User: What surface of the target does this binder cover?

Advisor: A mostly helical face, with a hydrophobic middle, charged edges and a short loop at one end.

User: The target is a DUF86 domain-containing protein from Ideonella sp.: MSYQPRLLDYLEHMEEGLEVATQALADVEENVFVNEHASVRLIAFGVRAAILQIGEAAISIHKRYRAFEDAHPEVEWAKIGDMRNFLAHEYFAVDYQLIWDAVKHFMPILQAQLPALRSHAEKLEPPSSQPAYRPKP

The starting design is a 76-residue minibinder: SVRDYDLSWLSLETLGKLARIALRQWDRAIRLYEEKARGAGVSDEAVERVARRMRESRERFQEEFDAAADELLARQ

Backbone model:
């Protein structure tokens, strides 16, 4: 049986998604992203996937690490989950403005919060005899 | 160009990271479908029919990312 993801694994998934989404839109102008859909289709698909990954990690923390979630009320856990749920239901009708707003207005806030979350999570884990999370194939 | 999209905003590194996350999300969606459908009693034949279509879509996106990477490399 494979390992279940640990708290640090969920935080790493959030960090990865935030980094990639931010980098992918760093040099894209809002007007181009929101209005020139054919030009940005591949980028938007990838960034949407990054938002889904971040949201899934947040939902998993809510389900499995509720005390950790409660210790960090500064993080908008419900909003992260809501963004994931909205995007998951809009598979064929991509909401480019929502993706843009998530990346440009929400993700910088969450990125600034993550170092404290990681530091706290590292203090919660004893010296580990288990290997890091290995995702299923 | 066989692409509908503009690559001028991407580095090869960023494209690779986008591809990895996007395809991981496809792989997770396929596994979740298979687990939920079998748990609900959907026949193996019906599960495989849908999962095959999902894998075909996943392969098309993989091919799009690979072609984009080749185009970026050709610019060097």
């Amino acid at each position: 049986m494979s390992y279940q993801p640990r708290l640090l694994d969920y935080l790493e998934h959030m960090e990865e998604g935030l980094e990639v989404a931010t980098q992918a839109l760093a040099d894209v102008e809002e007007n181009v992203f929101v209005n020139e859909h054919a030009s940005v289709r591949l980028i938007a698909f990838g960034v949407r996937a990054a938002i889904l990954q971040i949201g899934e990690a947040a939902i998993s923390i809510h389900k499995r690490y509720r005390a950790f979630e409660d210790a960090h009320p500064e993080v908008e856990w419900a909003k992260i989950g809501d963004m994931r749920n909205f995007l998951a239901h809009e598979y064929f009708a991509v909401d480019y403005q929502l993706i843009w707003d998530a990346v440009k207005h929400f993700m910088p806030i969450l990125q600034a919060q993550l170092p404290a979350l990681r530091s706290h999570a590292e203090k919660l884990e004893p010296p580990s005899s288990q290997p890091a999370y290995r995702p299923k194939p | 160009s066989v692409r509908d999209y503009d690559l001028s905003w991407l580095s090869l590194e960023t494209l690779g990271k986008l591809a990895r996350i996007a395809l991981r999300q496809w792989d997770r969606a396929i596994r979740l479908y298979e687990e939920k459908a079998r748990g609900a009693g959907v026949s193996d034949e019906a599960v495989e029919r849908v999962a095959r279509r999902m894998r075909e879509s996943r392969e098309r996106f993989q091919e799009e990312f690979d072609a984009a990477a080749d185009e970026l490399l050709a610019r060097q």

Advisor: All structures and effects described here come from computational prediction, and real binding may differ.

User: I can only afford variants that improve binding. Does the first trial, with binder substitutions L10F, I21D and E64R, qualify?

Advisor: It doesn't; predicted binding drops sharply, with no reliable pose. Originally, Leu10 touches the target's Ile43, Ile21 its Glu16, Val20 and Ala49, and Glu64 pairs with its Arg41. Both new charges could meet like charges, but no substitution is isolated.

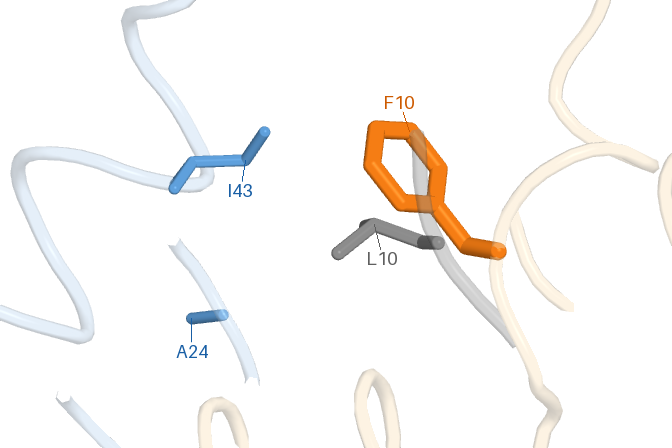
L10F, overlaid on the earlier pose, near target Ala24 and Ile43, with the old side chain gray, the new orange and the target's residues blue. Only one of the repeated predictions is pictured each time, with dashes for its possible hydrogen bonds; only those that persist from model to model count as bonds in the text.

User: I need at least a match for the best design so far. Does I21V, E35Q and E64Y clear that bar?

Advisor: No, it is predicted to fall short, and its placement is uncertain. Glu35 has no steady contact to lose, but valine shortens side chain 21 and tyrosine removes the charge facing the target's Arg41.

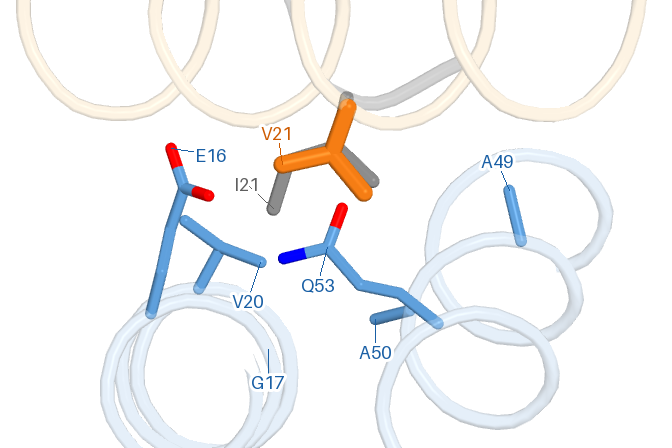
I21V near target Glu16, Val20 and Ala49.

User: Do L10F, K17I and R28Q together weaken or strengthen the association?

Advisor: They weaken it in the prediction, leaving no dependable pose. Lys17 and Arg28 give up the charges that pair with the target's Glu19 and Glu56, though the bulkier Phe10 could also be responsible.

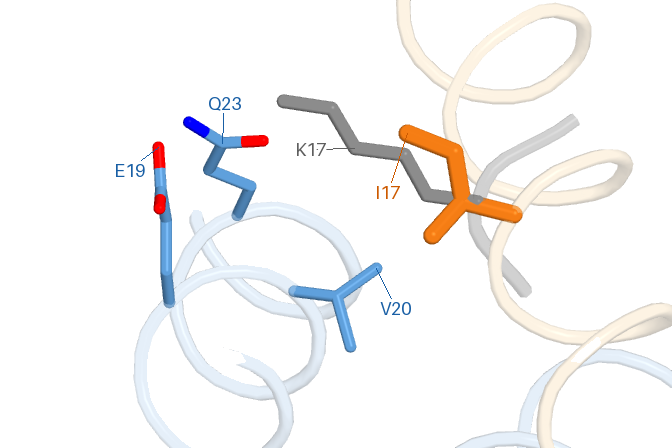
K17I near target Glu19, Val20 and Gln23.

User: I21E alone would impair recognition of the target. True?

Advisor: True, predicted recognition suffers, and the binder has no clear position. Glutamate probably fits poorly where isoleucine lies against the target's nonpolar Val20 and Ala49, beside its acidic Glu16.

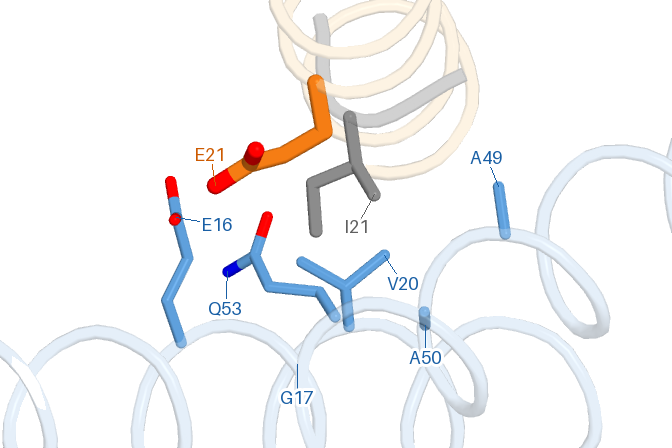
I21E, overlaid on the earlier pose, near target Glu16, Val20 and Ala49.

User: Does E64S, F65L and A68V qualify as an improvement?

Advisor: It doesn't; predicted binding is flat. Ser64 trades the salt bridge to the target's Arg41 for contact with its Leu42, which Leu65 still packs against and Val68 only grazes. That bridge seems dispensable here.

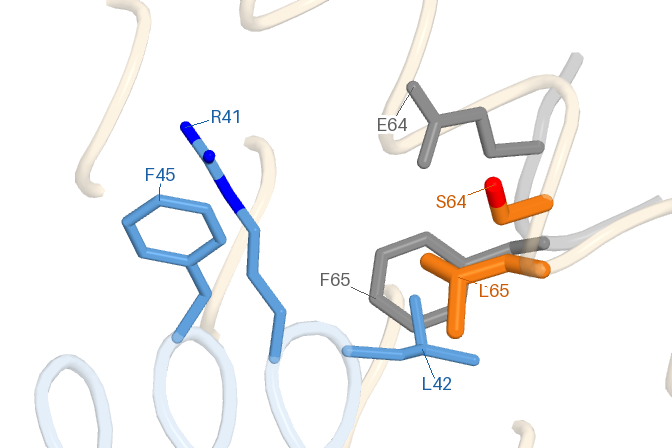
E64S and F65L near target Arg41, Leu42 and Phe45.

User: Does F65Y clear the bar of the best design so far?

Advisor: Yes, it roughly matches it in the prediction. Tyrosine keeps phenylalanine's contact with the target's Leu42 and adds a hydrogen bond to that residue's backbone, without evident gain.

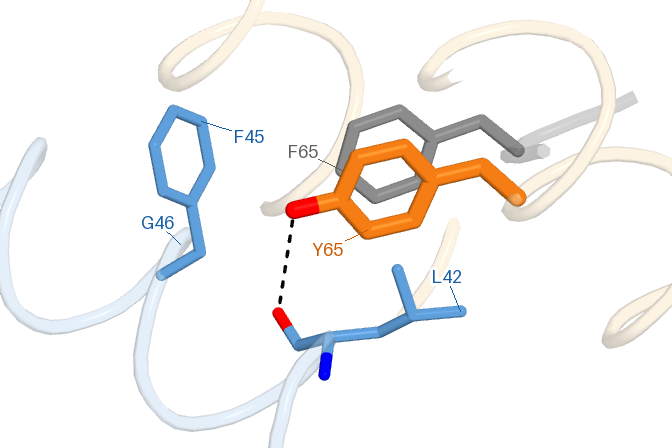
F65Y near target Leu42, Phe45 and Gly46.

User: Do D4M and I21Y weaken or strengthen the association?

Advisor: They are expected to weaken it, and no trustworthy pose emerges. Asp4 has no steady contact, so crowding by Tyr21 near the target's Val20 and Ala49 is a plausible but unproven cause.

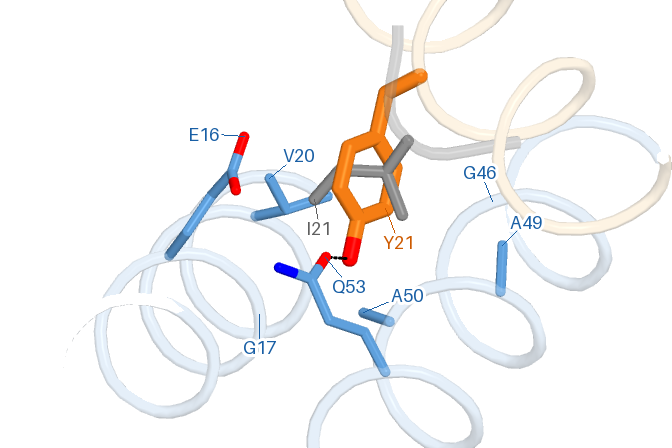
I21Y near target Glu16, Val20 and Ala49.

User: R24M, Q25N and A68S would impair recognition. True?

Advisor: True, severely, in the prediction, and the pose is unresolved. Methionine cannot replace Arg24's salt bridge to the target's Glu16 or hydrogen bond to its Gln53. Asn25 has less reach toward the target's Ala49 and Leu52, while Ala68 is peripheral. Their separate effects are unknown.

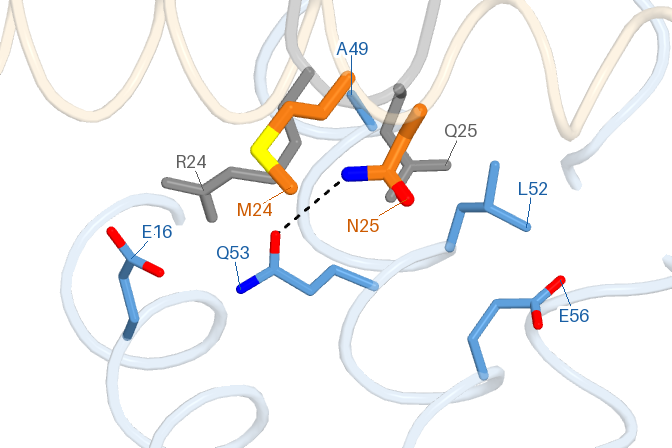
Q25N and R24M near target Glu16, Leu52 and Gln53.

User: Does Q25Y with W26F earn a place in my budget?

Advisor: It doesn't; computed binding holds level. Tyr25 keeps the target's Ala49 and Leu52, reaches Gln53 and hydrogen-bonds to Glu56. Phe26, like tryptophan, rests on the target's Phe45 and Tyr91. The added contacts bring no net benefit.

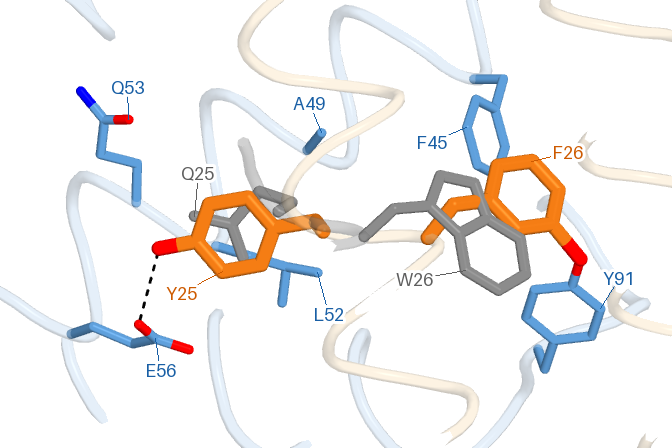
Q25Y and W26F near target Phe45, Leu52, Glu56 and Tyr91.

User: Is W9Q at least as good as the best design so far?

Advisor: Yes, it is predicted to be about equal. Trp9 covers the target's Val28, Val32, Ser39, Val40 and Ile43, whereas glutamine makes no lasting contact. The binder's Tyr5 takes over Val28 and Val32, perhaps compensating.

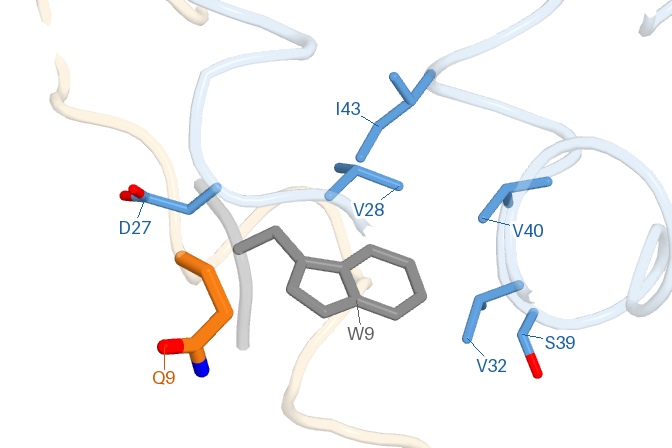
W9Q near target Val28, Val32, Val40 and Ile43.

User: Do I21E, R24K and W26E weaken or strengthen the association?

Advisor: They greatly weaken it in the prediction, with no settled pose. I21E is already unfavorable alone. Losing the ring against the target's Phe45 and Tyr91, or arginine's reach to its Glu16 and Gln53, may add to the damage.

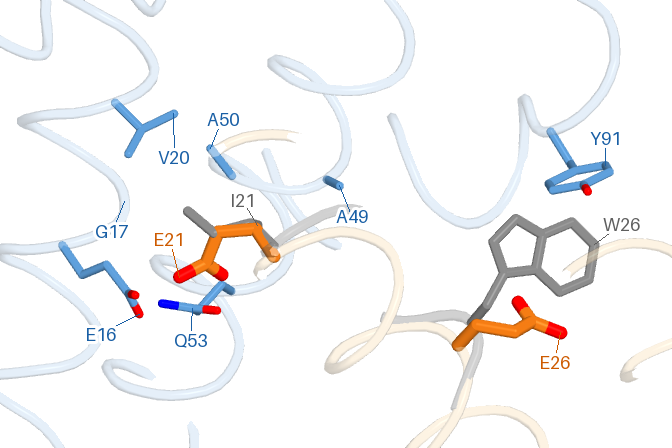
I21E and W26E, overlaid on the earlier pose, near target Glu16, Val20 and Tyr91.

User: F61Q would impair recognition. True?

Advisor: Not true; predicted recognition improves, making this the best design so far. Phe61 packs against the target's Phe45, while glutamine only brushes it and Leu42. The binder's Ile21 gains the target's Gln53, and Gln25 hydrogen-bonds to its Glu56. Both contacts also appear in an earlier variant with no gain, so they don't fully explain this.

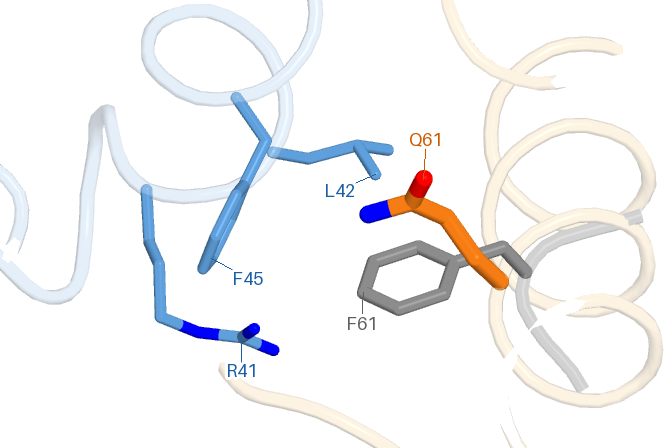
F61Q near target Arg41, Leu42 and Phe45.

User: With Gln61 carried forward, does L10M qualify as an improvement?

Advisor: It doesn't; predicted binding goes down. Leu10 sits against the target's Ala24 and Ile43, and methionine holds neither, perhaps because it is longer and more flexible.

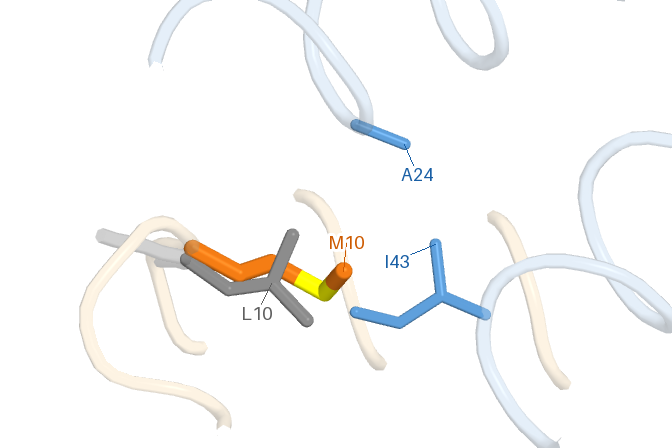
L10M near target Ala24 and Ile43.

User: Does D6E, L10V and F65Y clear the bar?

Advisor: Yes, and it is predicted to surpass it, so all three are kept. Asp6 has no steady contact, but Glu6 lies along the target's Ser39, Val40, Leu42 and Ile43, hydrogen-bonding to the backbone of Arg41, Leu42 and Ile43. Its longer reach may let it cap that helix's start. Val10 retains the target's Ile43 but not Ala24, and Tyr65 bonds to the backbone of its Leu42 and Gly46. F65Y alone is neutral earlier, but the credit here stays shared.

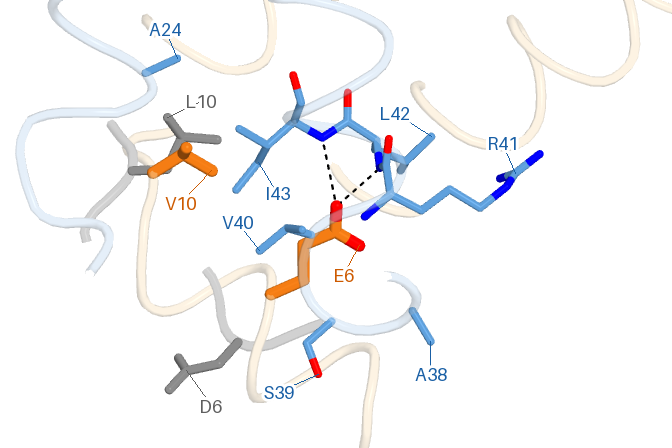
D6E and L10V near target Ser39, Arg41, Leu42 and Ile43.

User: Do Q61R and E64R weaken or strengthen that design's association?

Advisor: They weaken it, by the prediction. Arg61 makes fuller contact with the target's Phe45, but Arg64 loses the bridge to its Arg41 and only skims Leu42. Since an earlier variant tolerates losing that bridge, the added positive charge may be the problem.

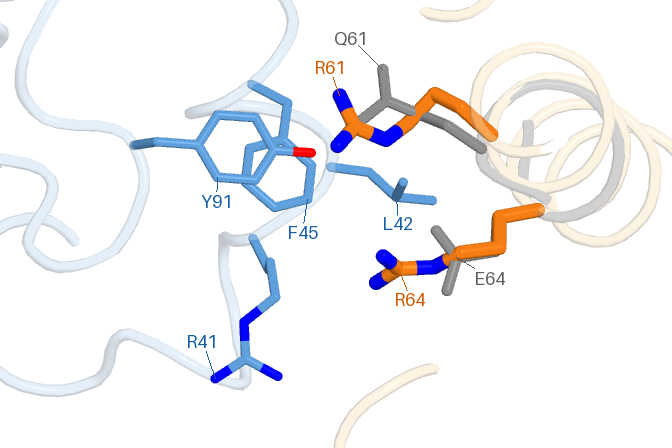
E64R and Q61R near target Arg41, Leu42 and Phe45.

User: R3D would impair recognition. True?

Advisor: Not true; predicted recognition stays steady. Arg3 has no stable contact and aspartate only grazes the target's Ser39, so charge here seems to matter little.

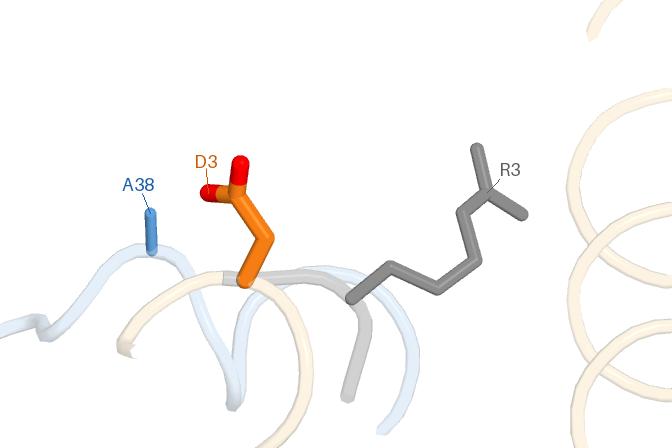
R3D near target Ala38.

User: Does W9V with I21L qualify as an improvement?

Advisor: It qualifies; predicted binding rises greatly, and both are carried forward. Val9 keeps the target's Asp27 and Val28 but releases Glu29, whose backbone now bonds to the binder's Tyr5. The binder's Glu6 gains a backbone hydrogen bond with the target's Ser39. Leu21 keeps the target's Glu16, Val20 and Ala50, dropping Ala49. A smaller residue 9 may let the first helix settle, though neither substitution is tested alone.

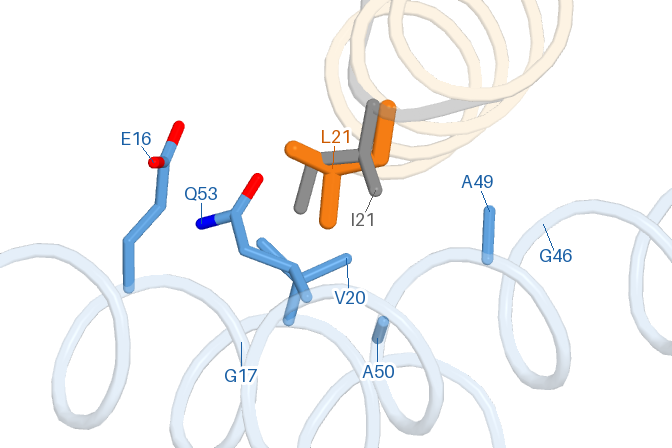
I21L near target Glu16, Val20 and Ala50.

User: Does R28K with Y65N match the best design so far?

Advisor: No, it is predicted to fall far short. Lys28 preserves the salt bridge to the target's Glu56, but Asn65 loses the backbone bonds to its Leu42 and Gly46 and most of the Leu42 packing. Losing tyrosine is the likelier cause, though it isn't isolated.

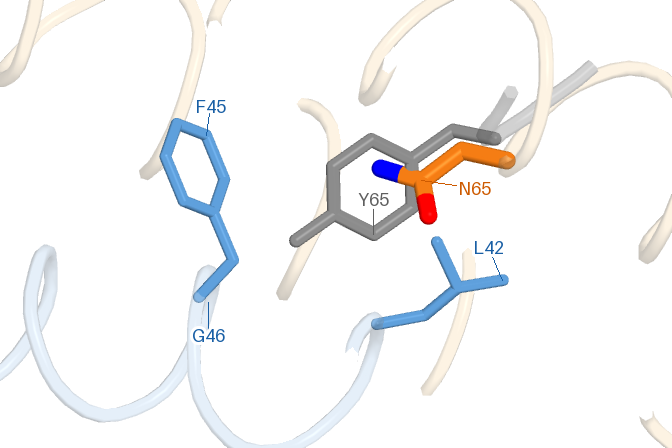
Y65N near target Leu42, Phe45 and Gly46.

User: Does L18Y weaken or strengthen the association?

Advisor: It weakens it greatly in the prediction. Leu18 nestles among the target's Val20, Ala24, Ile43, Gly46 and Val47. Tyrosine loses both valines, and the binder's Val10 leaves Ile43, suggesting the ring is too large for this hollow.

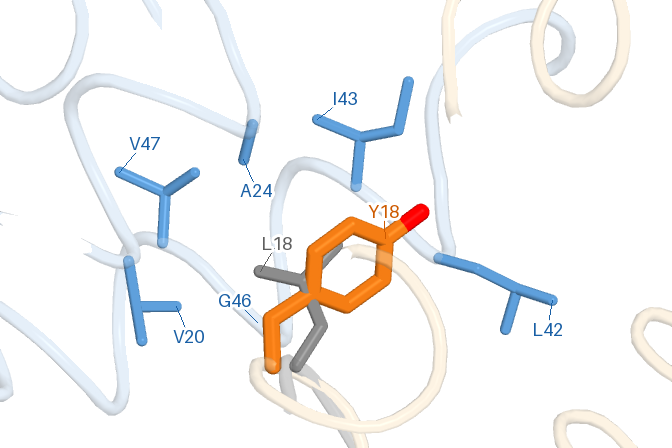
L18Y near target Val20, Ala24, Ile43 and Val47.

User: Which design is best overall?

Advisor: The one carrying D6E, W9V, L10V, I21L, F61Q and F65Y, predicted to bind far better than the start: SVRDYELSVVSLETLGKLARLALRQWDRAIRLYEEKARGAGVSDEAVERVARRMRESRERQQEEYDAAADELLARQ

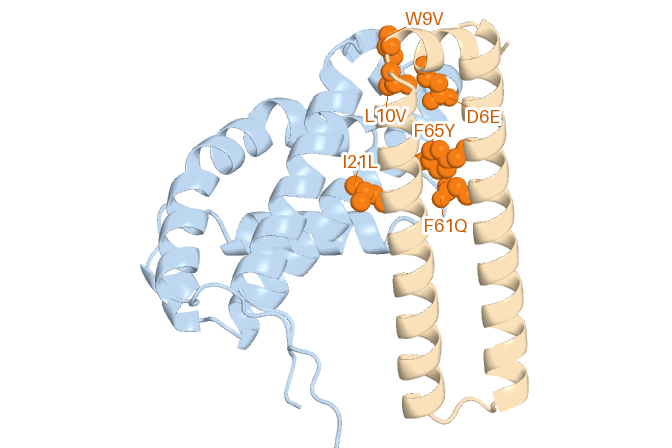
The final complex, with the target pale blue, the binder pale orange and substituted side chains as orange spheres.

User: What does this target want from a binder?

Advisor: The predictions favor an aliphatic center, with leucines at binder positions 18 and 21 around the target's Val20. They favor Glu6 and Tyr65 bonding to the backbone around the target's Leu42, compact valines at 9 and 10, and glutamine over phenylalanine at 61. Arg24 and Arg28 complement the target's Glu16 and Glu56. Several of these preferences rest on combined substitutions.

The predictions argue against tyrosine at 18, acids at 21 and methionine at 10. Less certainly, they disfavor tyrosine at 21, asparagine at 65 and added positive charge near the target's Arg41.